Biochemist: A lone tryptophan sits in the binding site of our target, 4-oxalocrotonate tautomerase from Betaproteobacteria.

The target reads: MPHVVIHYFQAELSAAALERVQQSLVQLLQQELSCPAGAVSIDLQPVAPAQWPQQVYQPLIVPRMAALLRRPDYRY

The starting minibinder reads: DREREREIIFYFIARRIVILILMIIGEIVGVRAYADDDDDDDDDDERYYAYFAALEEEEGKRRIYIDLAFEDKNGNIFFILIEITIF

A model of the two together, with the target as the first chain:
């Protein structure tokens, strides 16, 4: 049963955009994982940009860089 | 062998999710460079997206992390991290 948490920069997304993201993501996961529609849950967590390094980048992203999947379009 | 197959499936899912997010949020935030072109035409605007995906497996749970960055029409960088846990 997929559970999705989306952390995103606060302030730029409307409620309509967030709903479109949720609906489309549910459909994609149902198709790719062959799960029932009710099996997908999504949690949207806005993060203030000033908090991104401490709340997201350092604890969630940096540790996973060593266990990489392929990254086709990384440019920084 | 099973591990490689799982990895391919999750990589495919991650890429599809990135495209979906760029289509929806890029339209709303006004990113001009939802660009999937590499042909030419633009060396002057380096407004690209970039993403990074990681697969982590622990005790029967699988997690996919997708870190996506792109530039909005005002030049600000927008970040999204998507965590998918499959029990």
């Amino acid at each position: 049963m997929p559970h999705v948490v989306i952390h995103y920069f606060q302030a730029e997304l409307s409620a309509a955009a967030l709903e479109r993201v949720q609906q489309s993501l549910v459909q994609l996961l149902q198709q790719e994982l062959s799960c029932p529609a009710g099996a997908v849950s999504i949690d949207l967590q806005p993060v203030a940009p000033a908090q991104w390094p401490q709340q997201v980048y350092q604890p969630l992203i940096v540790p996973r860089m060593a266990a990489l999947l392929r990254r086709p379009d990384y440019r920084y | 062998d099973r591990e490689r197959e799982r990895e391919i499936i999750f990589y495919f899912i991650a890429r599809r999710i990135v495209i979906l997010i760029l289509m929806i949020i890029g339209e709303i935030v006004g990113v001009r460079a939802y660009a999937d072109d590499d042909d030419d035409d633009d060396d002057d605007d380096e407004r690209y997206y970039a993403y990074f995906a990681a697969l982590e497996e622990e005790e029967g749970k699988r997690r996919i992390y997708i870190d996506l960055a792109f530039e909005d029409k005002n030049g600000n960088i927008f970040f999204i991290l998507i965590e998918i846990t499959i029990f």

How do they meet?

Structural biologist: The binder's third strand pairs with the target strand from His3 to Phe9, beside that tryptophan, Trp52. Its helix lies against the target helix bearing Val21, Leu25 and Leu28. Every structure, gain, loss and neutral effect here is computed rather than measured.

Biochemist: Take phenylalanine in place of binder Ile80 and leucine in place of Ile84, which touch target Tyr8 and Val4 respectively. Where does this mutant stand against its parent, the best design so far?

Structural biologist: Level in predicted binding, so neither mutation is kept. Phe80 reaches target Leu13 as well as Tyr8, and Leu84 trades Val4 for Leu29. Both sites seem to accept other hydrophobic shapes.

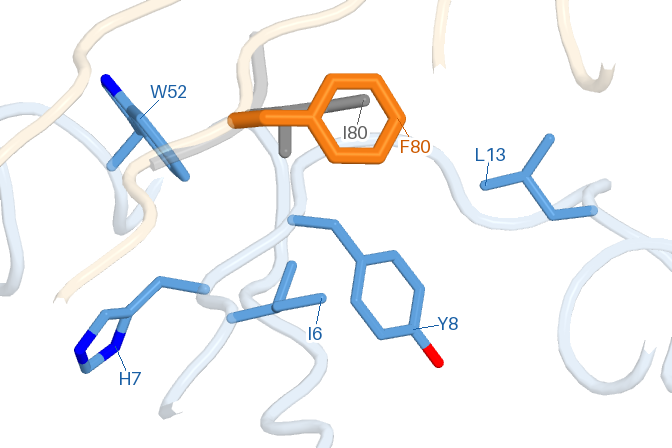
Phenylalanine in place of Ile80 near target Tyr8 and Leu13, with the old side chain gray, the new orange and target residues blue. In every panel, a dashed line is a polar contact in that particular model; the text follows the consensus of the predictions, so the two can differ.

Biochemist: Next come tryptophan in place of Phe78 and arginine in place of Ile82, which meet target Phe9 and Ile6. Does that at least match the parent?

Structural biologist: No, it is predicted to fall far short, with no reliable docking arrangement. Burying a charge against target Ile6 could be responsible, though the bulky tryptophan may contribute.

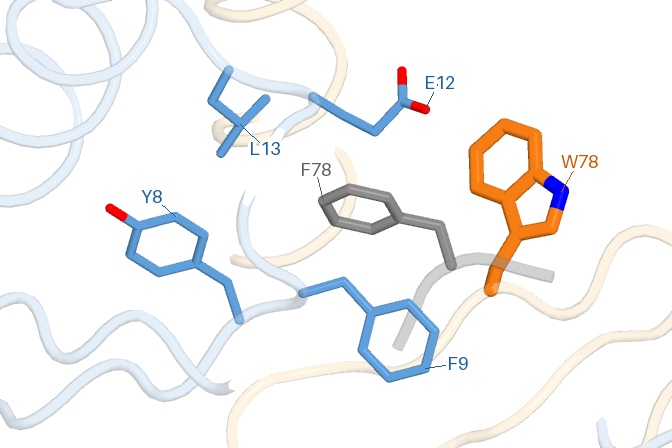
Tryptophan in place of Phe78, overlaid on the parent's pose near target Phe9 and Glu12.

Biochemist: Binder Ala53 shares a backbone hydrogen bond with target Leu69, and Phe78 touches target Phe9. Tighter or looser with isoleucine and tyrosine in their respective places?

Structural biologist: Neither, really, as modelled. Ile53 loses that bond and only grazes target Leu68 and Leu69, while Tyr78 shifts to Glu12. The original contacts appear dispensable.

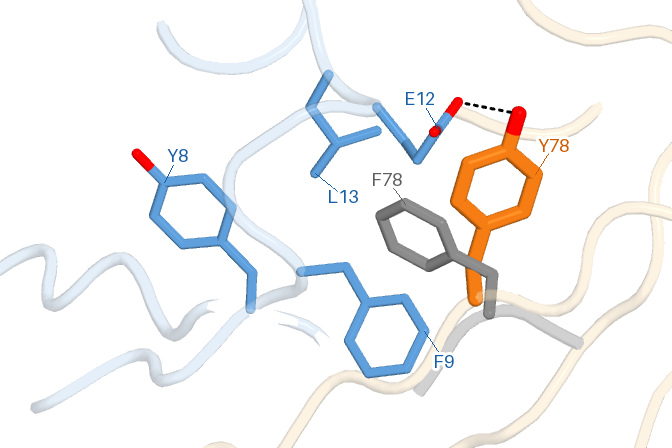
Tyrosine in place of Phe78, near target Phe9 and Glu12.

Biochemist: Consider valine in place of Tyr11, which touches target Arg70, and isoleucine in place of Leu81, nestled among target His7, Trp52, Val56, Leu60 and Ile61. Where does that stand?

Structural biologist: Computed binding is level with the parent. Val11 meets target Arg71, and Ile81 keeps every partner but Leu60, apparently still filling enough of the pocket.

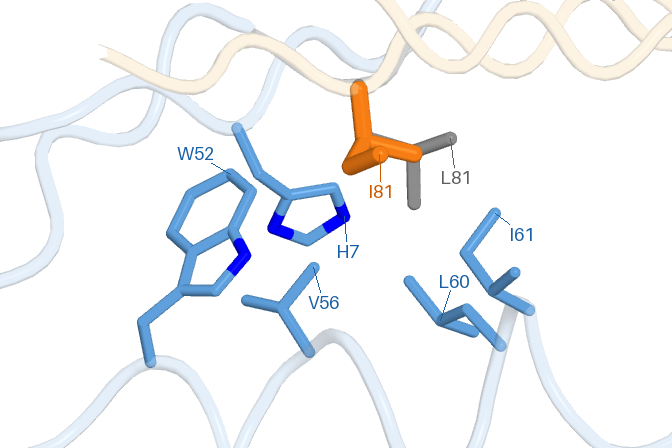
Isoleucine in place of Leu81, among target His7, Trp52, Val56, Leu60 and Ile61.

Biochemist: Now leucine in place of both Ala53, bonded to target Leu69, and Glu83, hydrogen-bonded to target His7 and Val5. Does that meet the parent's standard?

Structural biologist: Yes, it is predicted to match it. Leu53 bonds to the backbone of target Arg70 instead. Leu83 loses His7 but retains the backbone bond to Val5, which may matter more.

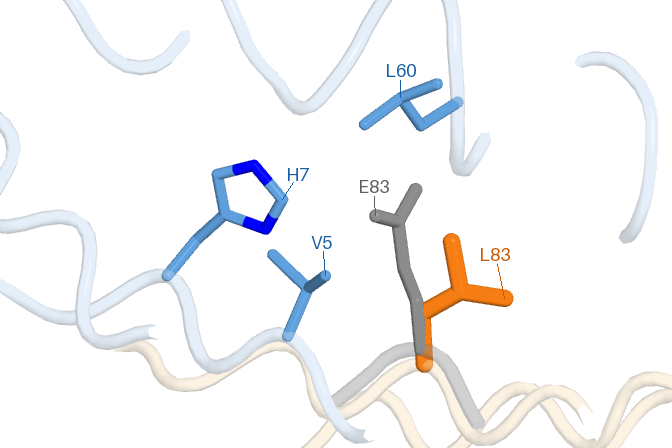
Leucine in place of Glu83, near target Val5 and His7.

Biochemist: Tighter or looser with valine in place of Ala50 and tryptophan in place of Ile82, which contact target Tyr74 and Ile6?

Structural biologist: Looser, by prediction. Val50 merely brushes target Arg70, while Trp82 spreads across Val4, Ile6 and Leu25. Its ring may crowd the space between the target's strand and helix, though either mutation could be at fault.

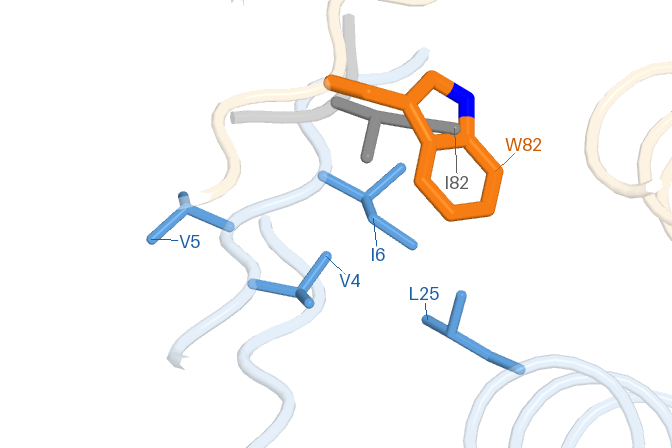
Tryptophan in place of Ile82, near target Val4, Ile6 and Leu25.

Biochemist: Take serine in place of Arg15, which has no steady partner, and methionine in place of Phe79, which rests on target Phe9 and Trp52. How does it compare?

Structural biologist: Level, as modelled. Met79 preserves both contacts and the backbone bond to target Phe9, so an aromatic ring seems unnecessary. Ser15 stays unengaged.

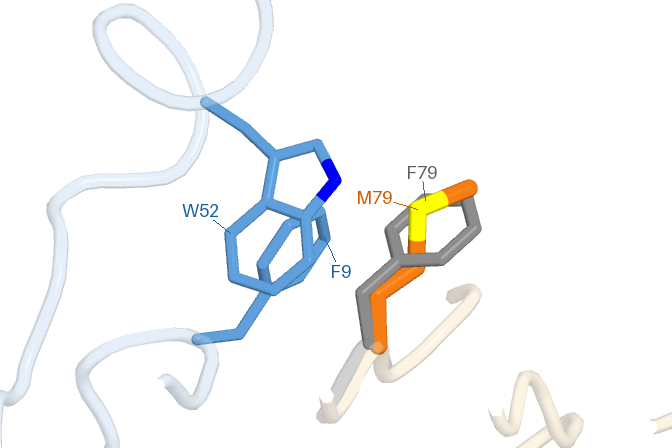
Methionine in place of Phe79, beside target Phe9 and Trp52.

Biochemist: What about histidine in place of Tyr11, against target Arg70, and arginine in place of Phe87, which skims target Met1? Is that at least as good?

Structural biologist: Yes, expected binding matches the parent, still the starting design. His11 has no lasting contact and Arg87 still skims Met1, suggesting both positions are peripheral.

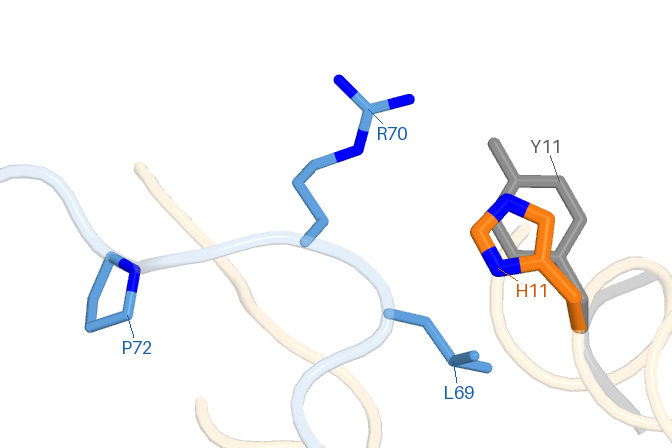
Histidine in place of Tyr11, near target Arg70.

Biochemist: Put leucine in place of Ala14, which lacks a steady contact, and glycine in place of Ile25, which touches target Val21. Tighter or looser?

Structural biologist: Looser, the prediction says. Neither new residue engages the target, and binder Ile28 loses target Ala17. Glycine removes a hydrophobic side chain and tends to destabilize helices, making it the likelier cause.

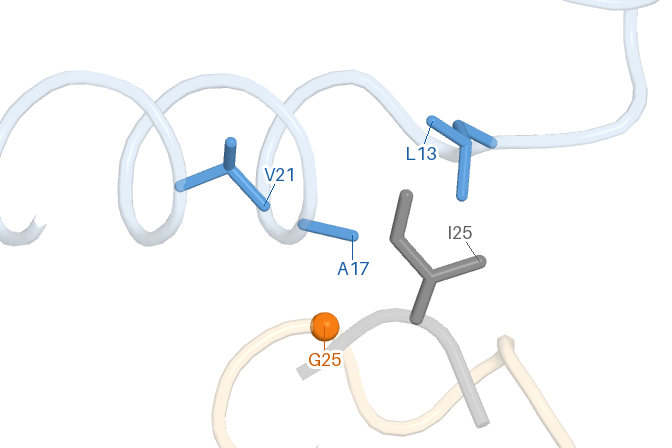
Glycine in place of Ile25, near target Ala17 and Val21.

Biochemist: Next, asparagine in place of Phe79, on target Phe9 and Trp52, and phenylalanine in place of Leu81, in the pocket beside Trp52. Where does that stand?

Structural biologist: Ahead in predicted binding, so it becomes the parent. Both positions keep their partners and backbone bonds, and binder Phe78 gains target Tyr8 and Ala11. Phe81 may fill the largely hydrophobic pocket more completely, but its effect cannot be separated from that of Asn79.

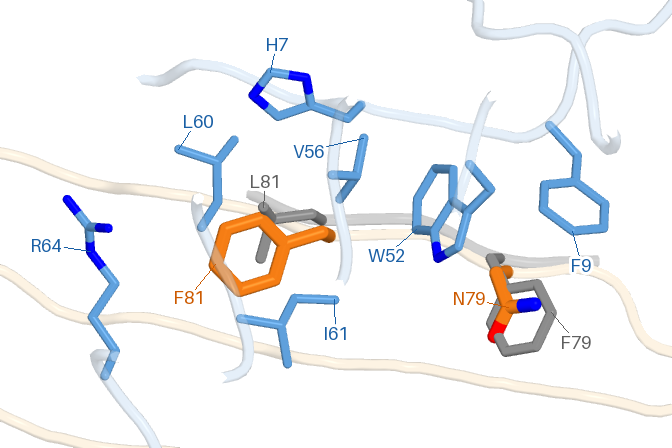
Phenylalanine in place of Leu81 and asparagine in place of Phe79, near target His7, Phe9 and Trp52.

Biochemist: Now isoleucine in place of Leu20, asparagine in place of Ile84 and valine in place of Ile86. The first touches target Ser24 and Leu25, the others Val4 and Leu33 respectively. Does this clear the new bar?

Structural biologist: No, it falls far short in the prediction, and no convincing complex emerges. I suspect polar asparagine against hydrophobic target Val4, though the three mutations are confounded.

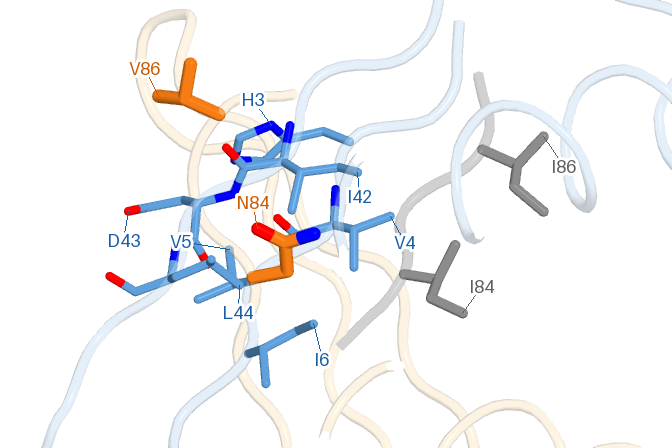
Asparagine in place of Ile84 and valine in place of Ile86, overlaid on the parent's pose near target Val4 and Ile6.

Biochemist: Binder Arg16 touches target Leu28 and forms a salt bridge with Glu32, while binder Ile28 meets target Leu13 and Ala17. Tighter or looser with lysine and leucine in their respective places?

Structural biologist: Looser, as computed. Lys16 keeps the bridge but leaves target Leu28, and the new leucine loses target Leu13. Reduced hydrophobic coverage may explain it.

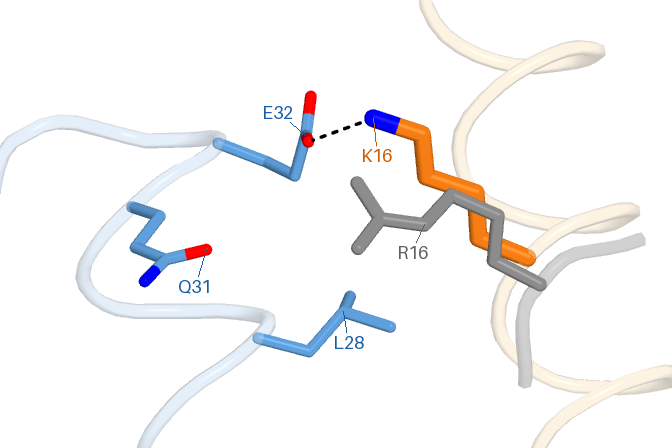
Lysine in place of Arg16, near target Leu28 and Glu32.

Biochemist: Neither Glu3 nor Glu46 of the binder has a steady target contact. Where does leucine in place of both leave us?

Structural biologist: Behind the parent, by prediction. Neither leucine engages the target, and the contacts don't explain the decline.

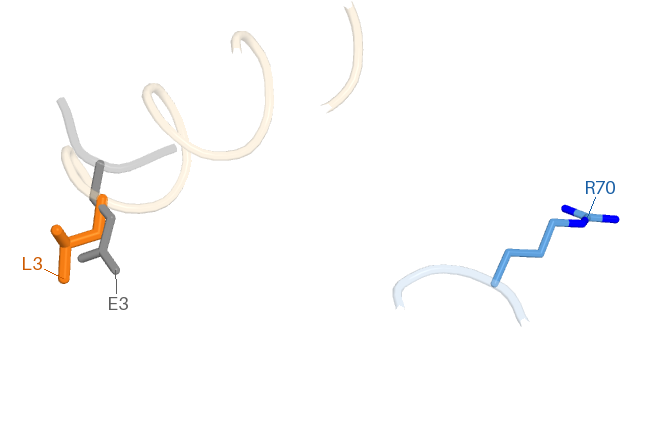
Leucine in place of Glu3, with target Arg70.

Biochemist: Take isoleucine in place of Leu20, glutamine in place of Phe52 and valine in place of Ala53. In this parent only Leu20 has steady partners, target Ser24 and Leu25. Does the mutant clear the bar?

Structural biologist: Yes, it is predicted to surpass it, and all three mutations carry forward. Ile20 adds target Leu28, Gln52 grazes Met65, and Val53 has no steady partner. Binder Ile24, Ala54 and Phe81 gain target Ala17, Met65 and Arg64 respectively. The binder may seat more snugly, though no single mutation can claim the credit.

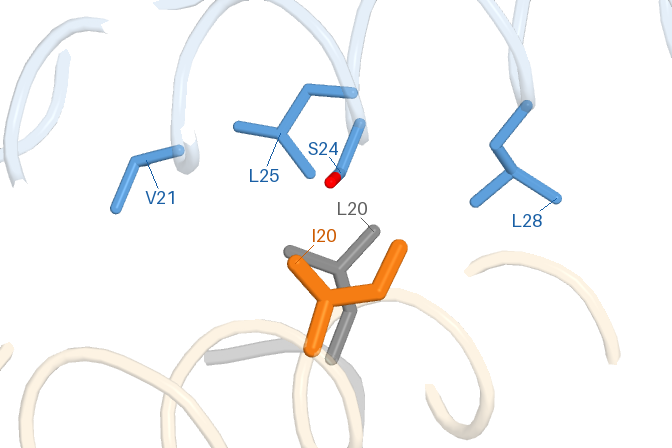
Isoleucine in place of Leu20, near target Ser24, Leu25 and Leu28.

Biochemist: Tighter or looser with leucine in place of Ile13 and asparagine in place of Asp67, which touch target Glu32 and Ile61?

Structural biologist: Neither, as modelled. The leucine adds target Leu28 and Leu29, and Asn67 moves to Leu68, but binder Phe81 and Glu83 lose target Arg64. Gains and losses may cancel.

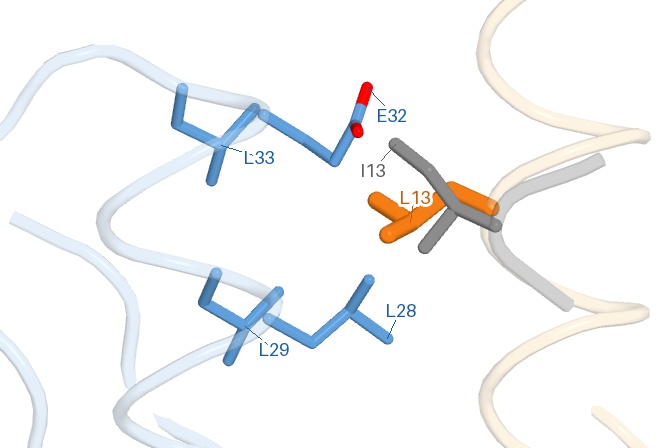
Leucine in place of Ile13, near target Leu28, Leu29 and Glu32.

Biochemist: Consider tyrosine in place of Ile21, lightly touching target Ile6 and Val21, and arginine in place of Glu83, bonded to target Val5 and salt-bridged to Arg64. Where does that stand?

Structural biologist: Far behind in predicted binding. Tyr21 presses on both neighbors, and Arg83 keeps the backbone bond but loses the bridge. Repulsion from target Arg64, crowding by tyrosine, or both could be responsible.

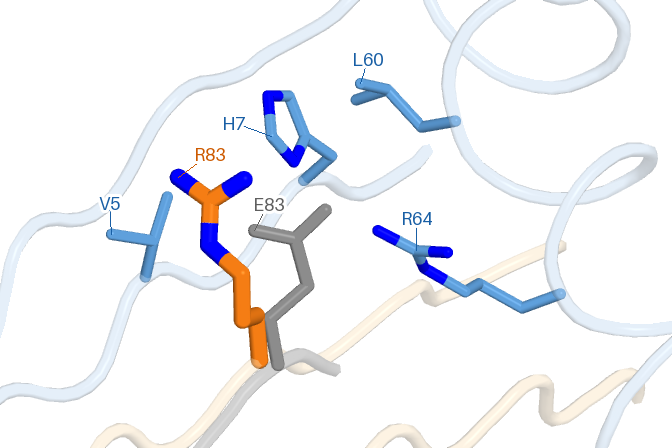
Arginine in place of Glu83, near target Val5 and Arg64.

Biochemist: Take phenylalanine in place of Tyr65 and asparagine in place of Asp67, which lie against target Arg64 and Ile61. Is that at least as good as the parent?

Structural biologist: Yes, a predicted match, so the parent stays. Phe65 still meets target Arg64, suggesting the hydroxyl is dispensable. Asn67 again moves to Leu68, while binder Phe81 and Glu83 lose Arg64.

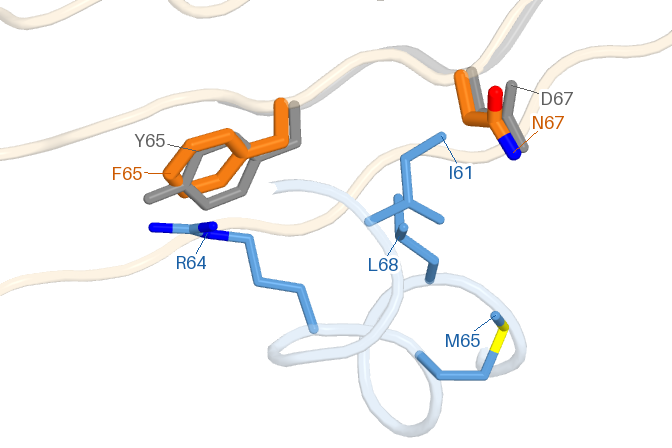
Phenylalanine in place of Tyr65 and asparagine in place of Asp67, near target Ile61, Arg64 and Leu68.

Biochemist: Which design is best overall?

Structural biologist: The one carrying Ile20, Gln52, Val53, Asn79 and Phe81. It is predicted to bind far better than the start, with a confidently modelled interface.

It reads: DREREREIIFYFIARRIVIIILMIIGEIVGVRAYADDDDDDDDDDERYYAYQVALEEEEGKRRIYIDLAFEDKNGNIFNIFIEITIF

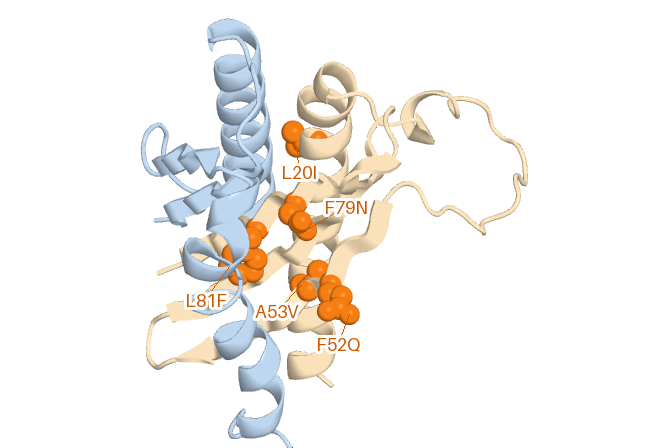
The final complex, with the target pale blue, the binder pale orange and side chains differing from the start as orange spheres.

Biochemist: So what does this target want from a binder?

Structural biologist: The predictions favor a strand whose positions 79, 81, 83 and 85 make backbone bonds to target Phe9, His7, Val5 and His3. Between them, hydrophobic side chains at 80, 82 and 84 cover target Tyr8, Ile6 and Val4. Position 81 fills the pocket beside target Trp52, best as phenylalanine accompanied by Asn79. Glutamate at 83 can pair with target Arg64, although that bridge seems optional.

On the binder helix, they favor aliphatic residues at 17, 20, 24, 25 and 28, covering the target's surface from Leu13 to Leu28, with arginine retained at 16.

The cautions are inferences from combined mutations: avoid charge or great bulk at binder position 82, a polar residue at 84, glycine at 25, and arginine at 83 together with tyrosine at 21.